Designing a minibinder for the orange carotenoid-binding protein

Target, orange carotenoid-binding protein from Cyanophyceae (possibly one domain of it): MVATSNQNLISTPVEAVDTAITQFQQLTTDDQLAALWFIYLQTGKAITPAAPGAARLQLAEGLLNQVKAMSHQEQLQFMRNLVEKVNTPETRAYGVLSANTKLAFWYRLAQWMEDGTVIPMPYGYRMSEKGTQTLAKIEWLEFNQQITILRRIVVDMGVDPLA
Starting binder, a minibinder of 87 residues: SSREEKMERLRRIFEELLEEFRNGEITAEEMIRRFAEYYKEIRGEDGDDDFIIVFFFYRKIRSAPNKKDVEKAFEELYLFLMSLIQQ

Structure prediction before any mutation:
């Protein structure tokens, strides 16, 4: 099918995912972190331990424990360093994780942000207009597209010393 | 097993579990749990970290308001995992 009209609401599935990721990557670091938090929040609250695969959430436990032991300010700087690809031992440890382990890593951080173990989302944080528009585009997409976007976003973070 | 063999096995399991769910023979939770077990069996170590994908779709299915939405989410999970095998 040829999309010849300017339909702001509809694009091809591949174009929609690529567009959303490009827009996300143009956001400021803190807007990227906020958007990531809101996307994870949209998937609901923490699920019970009985969920399929819950035991496997222990992947990357060493790095997670290091981050948990940091102060809240150190945790925020670590997350900023992931987005900005600052080369540190921690961003390299993240960078060698598989794509799905990076997803699980961020899911665990989001859970810890809910209970204050990791620095919580600041109350009243105001995302830029571009950030809000980007989040709205992602929320509009099908769930599998949202997961694909999240996966590509977290894979892009950190420093892969083998690359 | 070749990639094609793994994909065919996953397709058969998907169709069987979906049929059982449609017929009321299993619950949505049983359907997802058994599917995840079969997926793990098919992928072996290559799929060790794919559990997070199953986990996201399990959450979506638990929150689905009706049987049609459960089936849609289950099909989306299947297609997502097929894409991971194909990579």
């Amino acid at each position: 099918m040829v999309a010849t009209s300017n339909q702001n609401l509809i694009s091809t599935p591949v174009e929609a995912v690529d567009t959303a990721i490009t827009q996300f990557q143009q956001l400021t670091t803190d807007d990227q972190l906020a958007a990531l938090w809101f996307i994870y929040l949209q998937t609901g609250k923490a699920i019970t331990p009985a969920a399929p695969g819950a035991a496997r959430l222990q992947l990357a436990e060493g790095l997670l424990n290091q981050v948990k032991a940091m102060s809240h300010q150190e945790q925020l700087q670590f997350m900023r360093n992931l987005v900005e690809k600052v080369n540190t031992p921690e961003t390299r440890a993240y960078g060698v994780l598989s794509a799905n382990t990076k997803l699980a890593f961020w899911y665990r951080l989001a859970q810890w942000m809910e209970d204050g173990t990791v620095i919580p989302m600041p109350y009243g944080y105001r995302m830029s207009e571009k950030g809000t528009q980007t989040l709205a585009k992602i929320e509009w997409l099908e769930f599998n597209q949202q997961i694909t976007i999240l996966r590509r976003i977290v894979v892009d973070m950190g420093v892969d010393p083998l690359a | 097993s070749s990639r094609e063999e793994k994909m065919e096995r996953l397709r058969r399991i998907f169709e069987e579990l979906l049929e059982e769910f449609r017929n009321g023979e299993i619950t949505a939770e049983e359907m997802i749990r058994r599917f995840a077990e079969y997926y793990k069996e098919i992928r072996g170590e290559d799929g060790d970290d794919d559990f997070i994908i199953v986990f996201f779709f399990y959450r979506k299915i638990r929150s689905a308001p009706n049987k049609k939405d459960v089936e849609k989410a289950f099909e989306e999970l299947y297609l997502f995992l097929m894409s991971l095998i194909q990579q």

In cyanobacteria, this protein helps protect the light-harvesting machinery from excess light. The site on the target combines a greasy groove, lined by Tyr40, Ile47, Ala51, Leu103, Ala104, Tyr107, Phe143 and Ile147, with a polar rim that includes Arg56, Ser98, Asn100, Glu142, Asn144 and Arg151. In the starting model, the binder covers the groove with aromatic side chains from its helix 3, chiefly Phe55, Phe56 and Phe57. Its acidic loop, Asp48 to Asp50, lies by the target's Asn100, and its helix 4 runs past the target's Glu142 and Ile147. Every structure and every verdict here is computed; nobody has measured binding.

1. What happens to the starting design when Phe51 to Gly, at the start of helix 3, is combined with Ile61 to Ala, further along that helix? The pair is expected to enhance affinity, and it becomes the running best. Phe51 lies against the target's Gly53, Arg56, Leu57 and Leu59, while Gly51 only grazes the target's Ala55. Position 61 has no steady contact before or after, and the binder's Phe55 lets go of the target's Leu57. Contacts are lost rather than gained, so they do not explain the improvement.

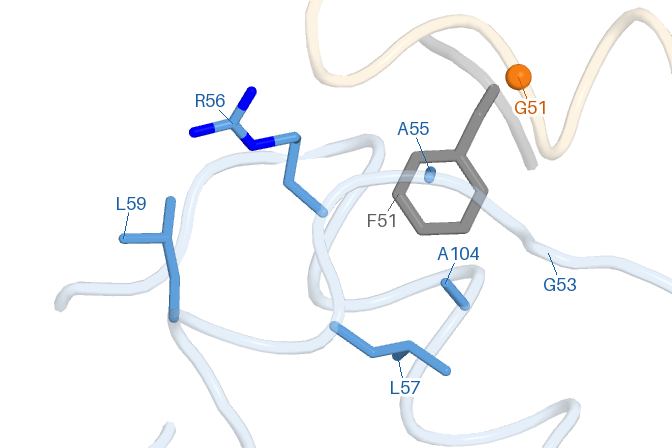
Phe51 to Gly in close-up, with the old side chain gray, the new residue orange and target residues including Gly53, Arg56, Leu57 and Leu59 blue. Only one of the repeated predictions is pictured each time, with dashes for its possible hydrogen bonds; only those that persist from model to model count as bonds in the text.

2. Three substitutions come next: Asp48 to Leu in the loop, and Ile52 to Leu and Phe57 to Gln in helix 3. How does the set compare with the running best? It is expected to be a much weaker binder, and the running best stays. Before the change, Asp48 forms a salt bridge with the target's Arg56, Ile52 fills a space among the target's Ala55, Asn100, Leu103, Ala104 and Tyr107, and Phe57 covers the target's Phe143 and Asn144. The model finds no trustworthy placement for the variant, so its new contacts cannot be read. Leucine has no charge to offer Arg56, which may be part of the loss, but the three changes cannot be separated.

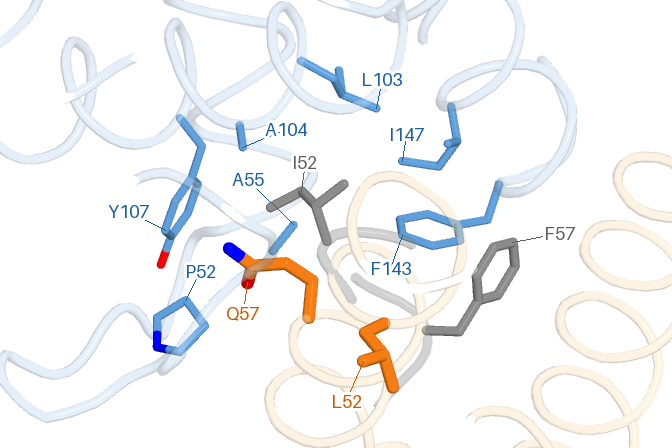
Phe57 to Gln and Ile52 to Leu, laid onto the earlier design's pose, with target residues including Leu103, Ala104, Tyr107 and Phe143.

3. Does the running best gain from Asp48 to Glu in the loop together with Glu76 to Asn in helix 4? The pair underperforms in silico and is not kept. Asp48's salt bridge with the target's Arg56 fades to a glancing touch from Glu48. Glu76 sits near the target's Glu142, a like charge, and against the target's Asn144; Asn76 merely brushes the target's Leu9. Glutamate keeps the negative charge but is longer, and that extra length may not suit this spot.

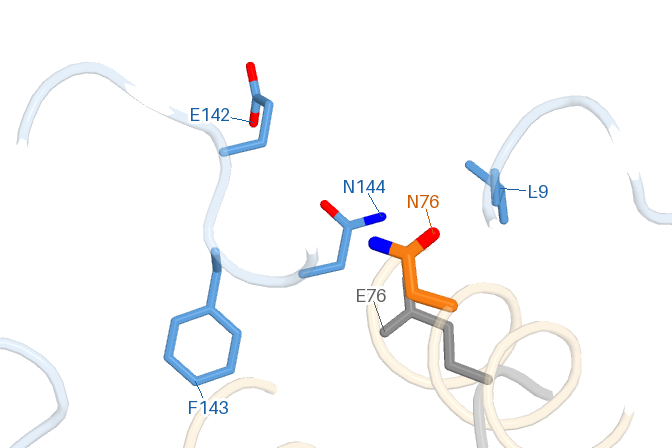
Glu76 to Asn in close-up, with the target's Leu9, Glu142, Phe143 and Asn144.

4. Suppose Glu76 to Asn is instead paired with Leu84 to Met, also in helix 4. What then? This pair too is expected to reduce affinity, and the running best is unchanged. Asn76 ends with no steady partner, where Glu76 had rested against the target's Asn144. Met84 makes firmer contact with the target's Arg151 than Leu84 did, and the binder's Arg59 picks up the target's Gly44. Those gains apparently do not make up for what is lost, though the contacts cannot say which substitution is to blame.

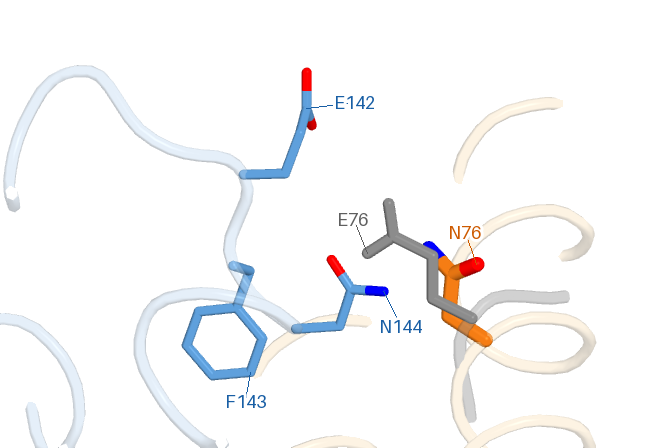
Glu76 to Asn in close-up, with the target's Glu142, Phe143 and Asn144.

5. What if Lys72 in helix 4 becomes Val while Gln87, at the chain's end, becomes Thr? Predicted affinity is about the same, and the running best is retained. Lys72 forms a salt bridge with the target's Glu142, and uncharged Val72 cannot. Gln87's light touch on the target's Arg151 also goes. Elsewhere, the binder's Glu29 now meets the target's Pro52 and its Arg59 meets the target's Lys45, which may offset the losses.

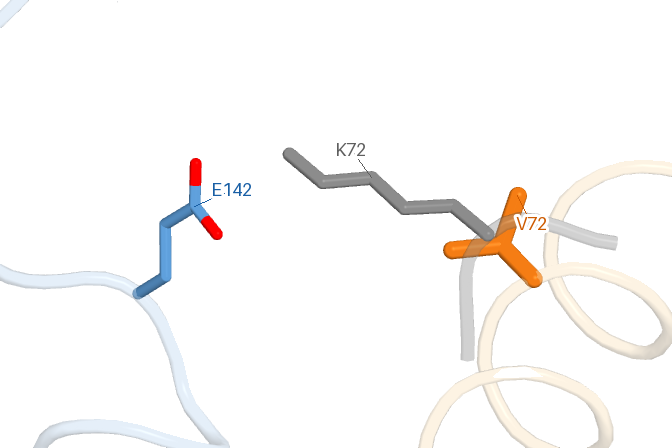
Lys72 to Val in close-up, with the target's Glu142.

6. How does the running best respond to Asp48 to Ser in the loop and Lys60 to Ile in helix 3? The combination is expected to hurt badly and is dropped. In the running best, Asp48 pairs with the target's Arg56, and Lys60 lies along the target's Phe143. The variant has no reliable modelled pose to compare. Serine carries no charge, so the salt bridge cannot survive, which probably contributes; the share due to Ile60 is unknown.

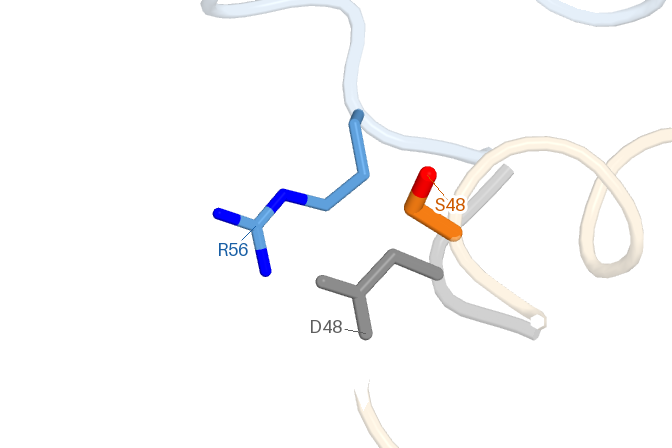
Asp48 to Ser, laid onto the earlier design's pose, with the target's Arg56.

7. Can helix 3 take Phe55 to Trp and Arg59 to Lys at once? The pair is expected to be a weaker binder, so the running best stands. Phe55 touches the target's Ala51 and Tyr107; Trp55 keeps Tyr107 but exchanges Ala51 for Ile47. Arg59 hydrogen-bonds to the backbone of the target's Ala46 and lies against Ala46 and Ile47, whereas Lys59 loses that bond and rests on Gly44 and Ala46. Tryptophan's greater bulk may be what shifts position 55.

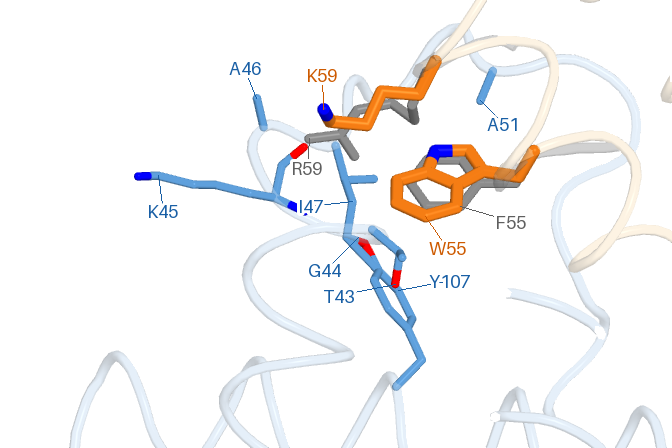
Phe55 to Trp and Arg59 to Lys in close-up, with target residues including Ala46, Ile47, Ala51 and Tyr107.

8. Asp49 to Thr in the loop joins Phe56 to Asn and Arg59 to Val in helix 3. Where does that leave the design? Far behind the running best in silico, which therefore carries on. Three sets of contacts are at stake: Asp49's hydrogen bonds to the target's Ser98 and Thr101, Phe56's broad packing on residues including the target's Tyr40, Leu103, Tyr107, Phe143 and Ile147, and Arg59's bond to the backbone of Ala46. No dependable pose emerges for the variant. Asparagine is small and polar, a likely poor substitute for phenylalanine among greasy neighbors, but the trial does not isolate it.

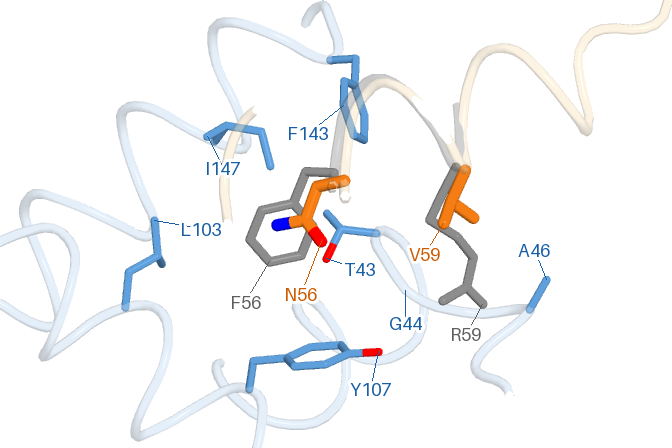
Phe56 to Asn and Arg59 to Val, laid onto the earlier design's pose, with target residues including Leu103, Tyr107, Phe143 and Ile147.

9. Glu76 to Asn returns, now with Phe80 to Tyr in helix 4 and Phe35 to Leu in helix 2. Is the trio an improvement? It outperforms the running best in silico and replaces it. Asn76 now hydrogen-bonds to the target's Asn144 and to the backbone of Phe143 and Asn144. Tyr80 keeps Ile147 and Thr148 but leaves Arg151, and position 35 touches nothing steadily. In the loop, Asp48 gains hydrogen bonds to Ser98 and to the backbone of Ala99 and Asn100, while Asp49 loses its bonds to Ser98 and Thr101. Asn76 also removes a like charge near Glu142, which may help, yet the same substitution sits in two losing pairs, so its value seems to depend on its surroundings.

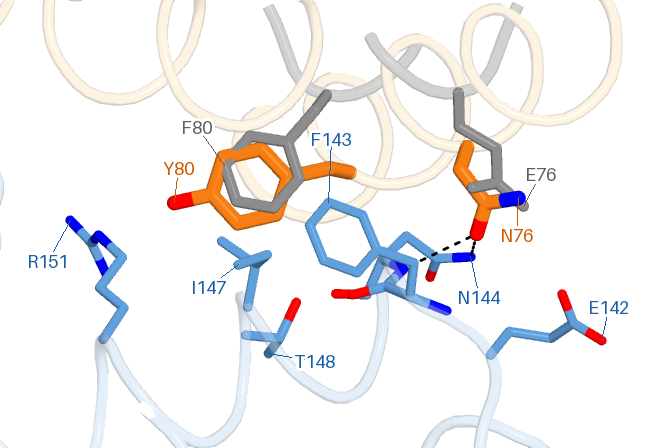
Phe80 to Tyr and Glu76 to Asn in close-up, with target residues including Glu142, Phe143, Asn144 and Ile147.

10. What follows from Phe55 to Tyr in helix 3, with Lys72 to Arg and Tyr80 to Val in helix 4? Together they are expected to reduce affinity sharply, and they are discarded. Phe55 had been nestled against the target's Ala51, Pro52, Gly53 and Tyr107, Lys72 paired with Glu142, and Tyr80 lay on Ile147 and Thr148. The new arrangement is too uncertain to read. Arginine preserves the positive charge, so charge loss is not the cause; valine's smaller size at position 80 may be one factor.

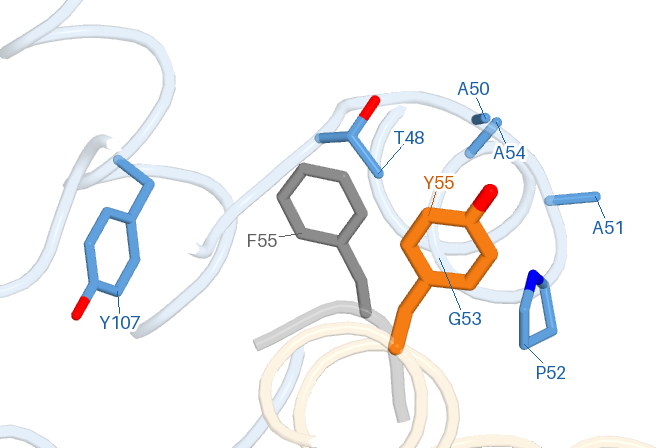
Phe55 to Tyr in close-up, with target residues including Ala51, Pro52, Gly53 and Tyr107.

11. Would Phe55 to Met in helix 3 and Asn76 to Phe in helix 4 serve the running best? They are expected to hurt a great deal, and neither is carried forward. Phe55 holds the same four target neighbors as before, and Asn76 has its hydrogen bonds around the target's Phe143 and Asn144. The variant's pose cannot be trusted. A phenylalanine side chain cannot make those hydrogen bonds, a plausible part of the loss, though Met55 changes at the same time.

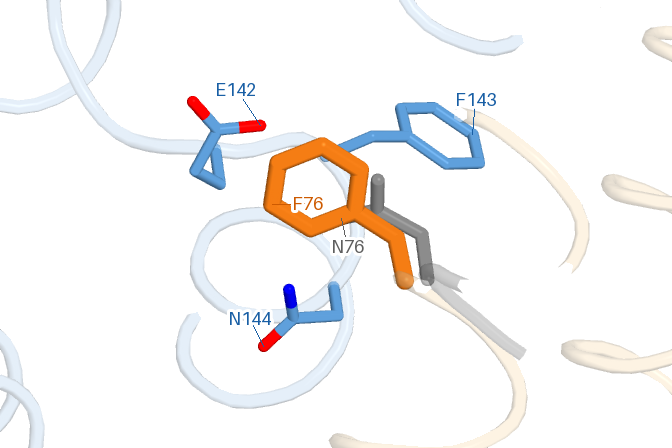
Asn76 to Phe, laid onto the earlier design's pose, with the target's Glu142, Phe143 and Asn144.

12. Asp48 to Glu is tried again, this time beside Ile53 to Val in helix 3. What is the result? A much weaker binder is expected, and the running best holds. Glu48 keeps its contact with the target's Asn100 but loses the hydrogen bonds to Ser98 and to the backbone of Ala99. Val53 still grazes Asn100 and Leu103, no longer Ile147. As the charge is unchanged, glutamate's extra length may again be the problem.

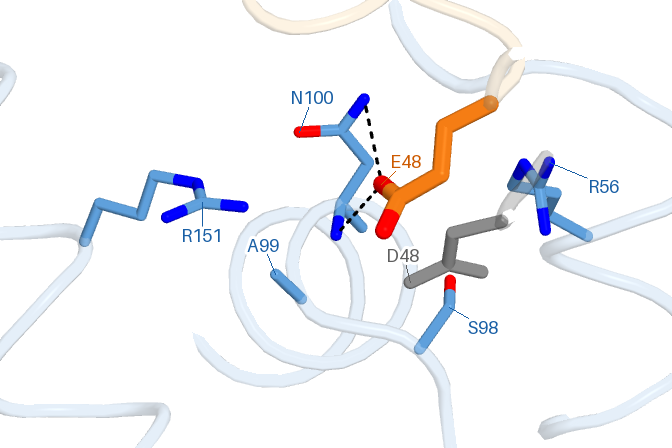
Asp48 to Glu in close-up, with target residues including Arg56, Ser98, Ala99 and Asn100.

13. Helix 4 now receives Glu75 to His, Tyr78 to Leu and Met82 to Val. Do they matter? The set is expected to help, and it forms the new running best. None of the three positions has a steady target contact, before or after, so the interface offers no explanation for the gain.

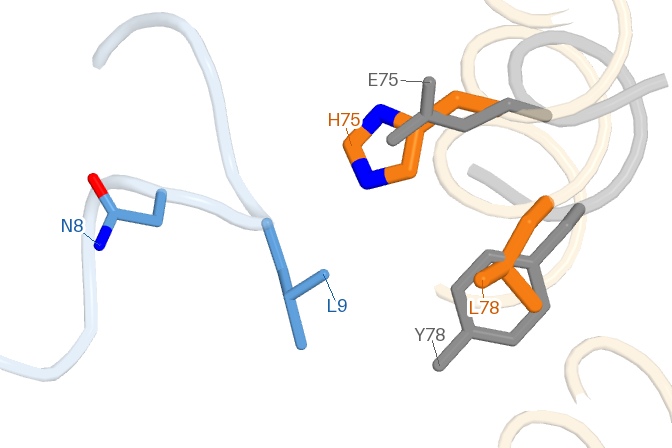
Glu75 to His and Tyr78 to Leu in close-up, with the target's Asn8 and Leu9.

14. What do Asp69 to Glu and Leu84 to Met, both in helix 4, do to this design? They are expected to enhance affinity and are carried forward. Position 69 stays clear of the target, and both Leu84 and Met84 lie against the target's Arg151. The visible change is at the binder's Asn76, which adds a hydrogen bond to the target's Glu142. That bond may contribute, but the trial does not show which substitution brings it about.

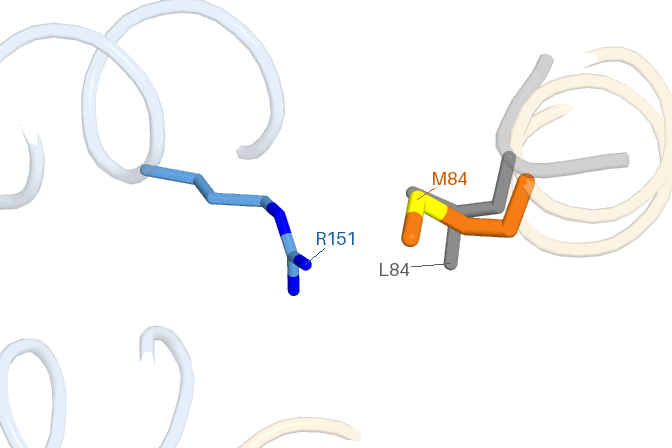
Leu84 to Met in close-up, with the target's Arg151.

15. Asp48 to Ala in the loop is combined with Ile53 to Val and Phe56 to Tyr in helix 3. Does the running best change? No: the trio underperforms by a wide margin in silico. Asp48 supplies hydrogen bonds to the target's Ser98 and to the backbone of Ala99 and Asn100, Ile53 only skims the surface, and Phe56 is surrounded by the target's Tyr40, Phe143, Ile147 and Leu150. The model gives no firm pose afterwards. Alanine's side chain can form neither hydrogen bonds nor a salt bridge, which probably costs something, though Tyr56 and Val53 share the blame to an unknown degree.

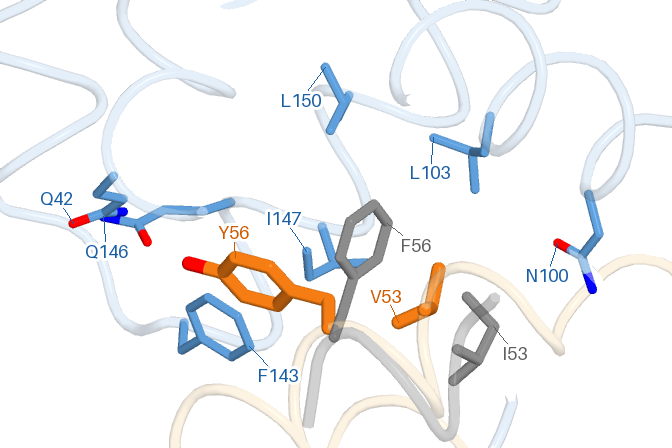
Phe56 to Tyr and Ile53 to Val, laid onto the earlier design's pose, with target residues including Leu103, Phe143, Ile147 and Leu150.

16. Finally, how does Asp50 to Gln in the loop fare alongside Gln86 to Arg near the end of helix 4? The pair is expected to reduce affinity strongly, and the running best remains. Asp50's hydrogen bond to the target's Asn100 shrinks to a faint touch from Gln50, and neighboring Asp48 loses its bonds to the backbone of Ala99 and Asn100. Position 86 has no steady contact either way. Glutamine is longer and uncharged, which may disturb the loop.

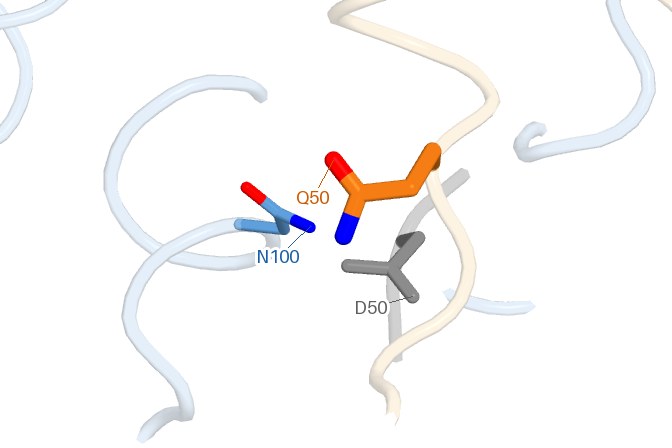
Asp50 to Gln in close-up, with the target's Asn100.

The best design overall is therefore the one reached in trial 14, expected to be a far stronger binder than the starting design: SSREEKMERLRRIFEELLEEFRNGEITAEEMIRRLAEYYKEIRGEDGDDDGIIVFFFYRKARSAPNKKEVEKAFHNLLLYLVSMIQQ

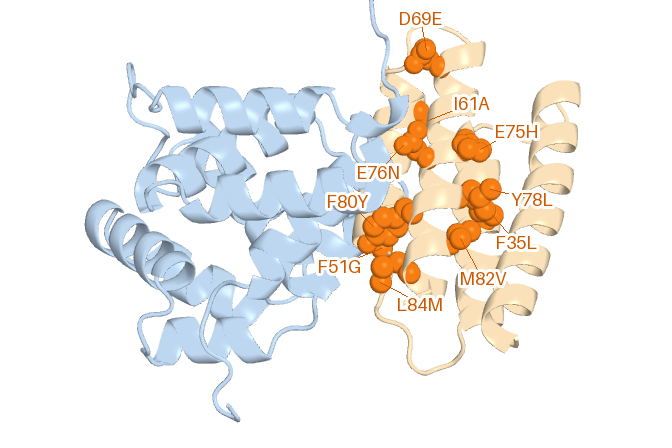
The whole final complex, with the target pale blue, the binder pale orange and the side chains that differ from the start shown as orange spheres.

What does this target want from a binder? The predictions favor a short acidic loop beside the target's Arg56, Ser98, Ala99 and Asn100. Aspartate at 48 is the best supported choice: Leu, Glu, Ser and Ala there all sit in losing sets, though always with companions. Asp49 and Asp50 each have one losing replacement, also in company.

The groove favors greasy side chains from helix 3. Phenylalanine at 55 outlasts Trp, Tyr and Met, and at 56 it outlasts Asn and Tyr, so even an added hydroxyl is a risk, although no trial tests these changes alone. Ile52 and Phe57 are best left as they are, on thinner evidence. Position 51 can apparently be as small as glycine.

On helix 4, asparagine at 76 suits the polar patch around the target's Glu142 and Asn144 in the final setting, but not in every setting, and phenylalanine there is best avoided. Tyrosine at 80 and methionine at 84 are compatible with the best design. Lys72 pairs with Glu142, yet losing that salt bridge in trial 5 leaves the prediction about level, so it looks useful rather than essential. Positions without target contacts can still accompany predicted gains, for reasons the interface does not reveal.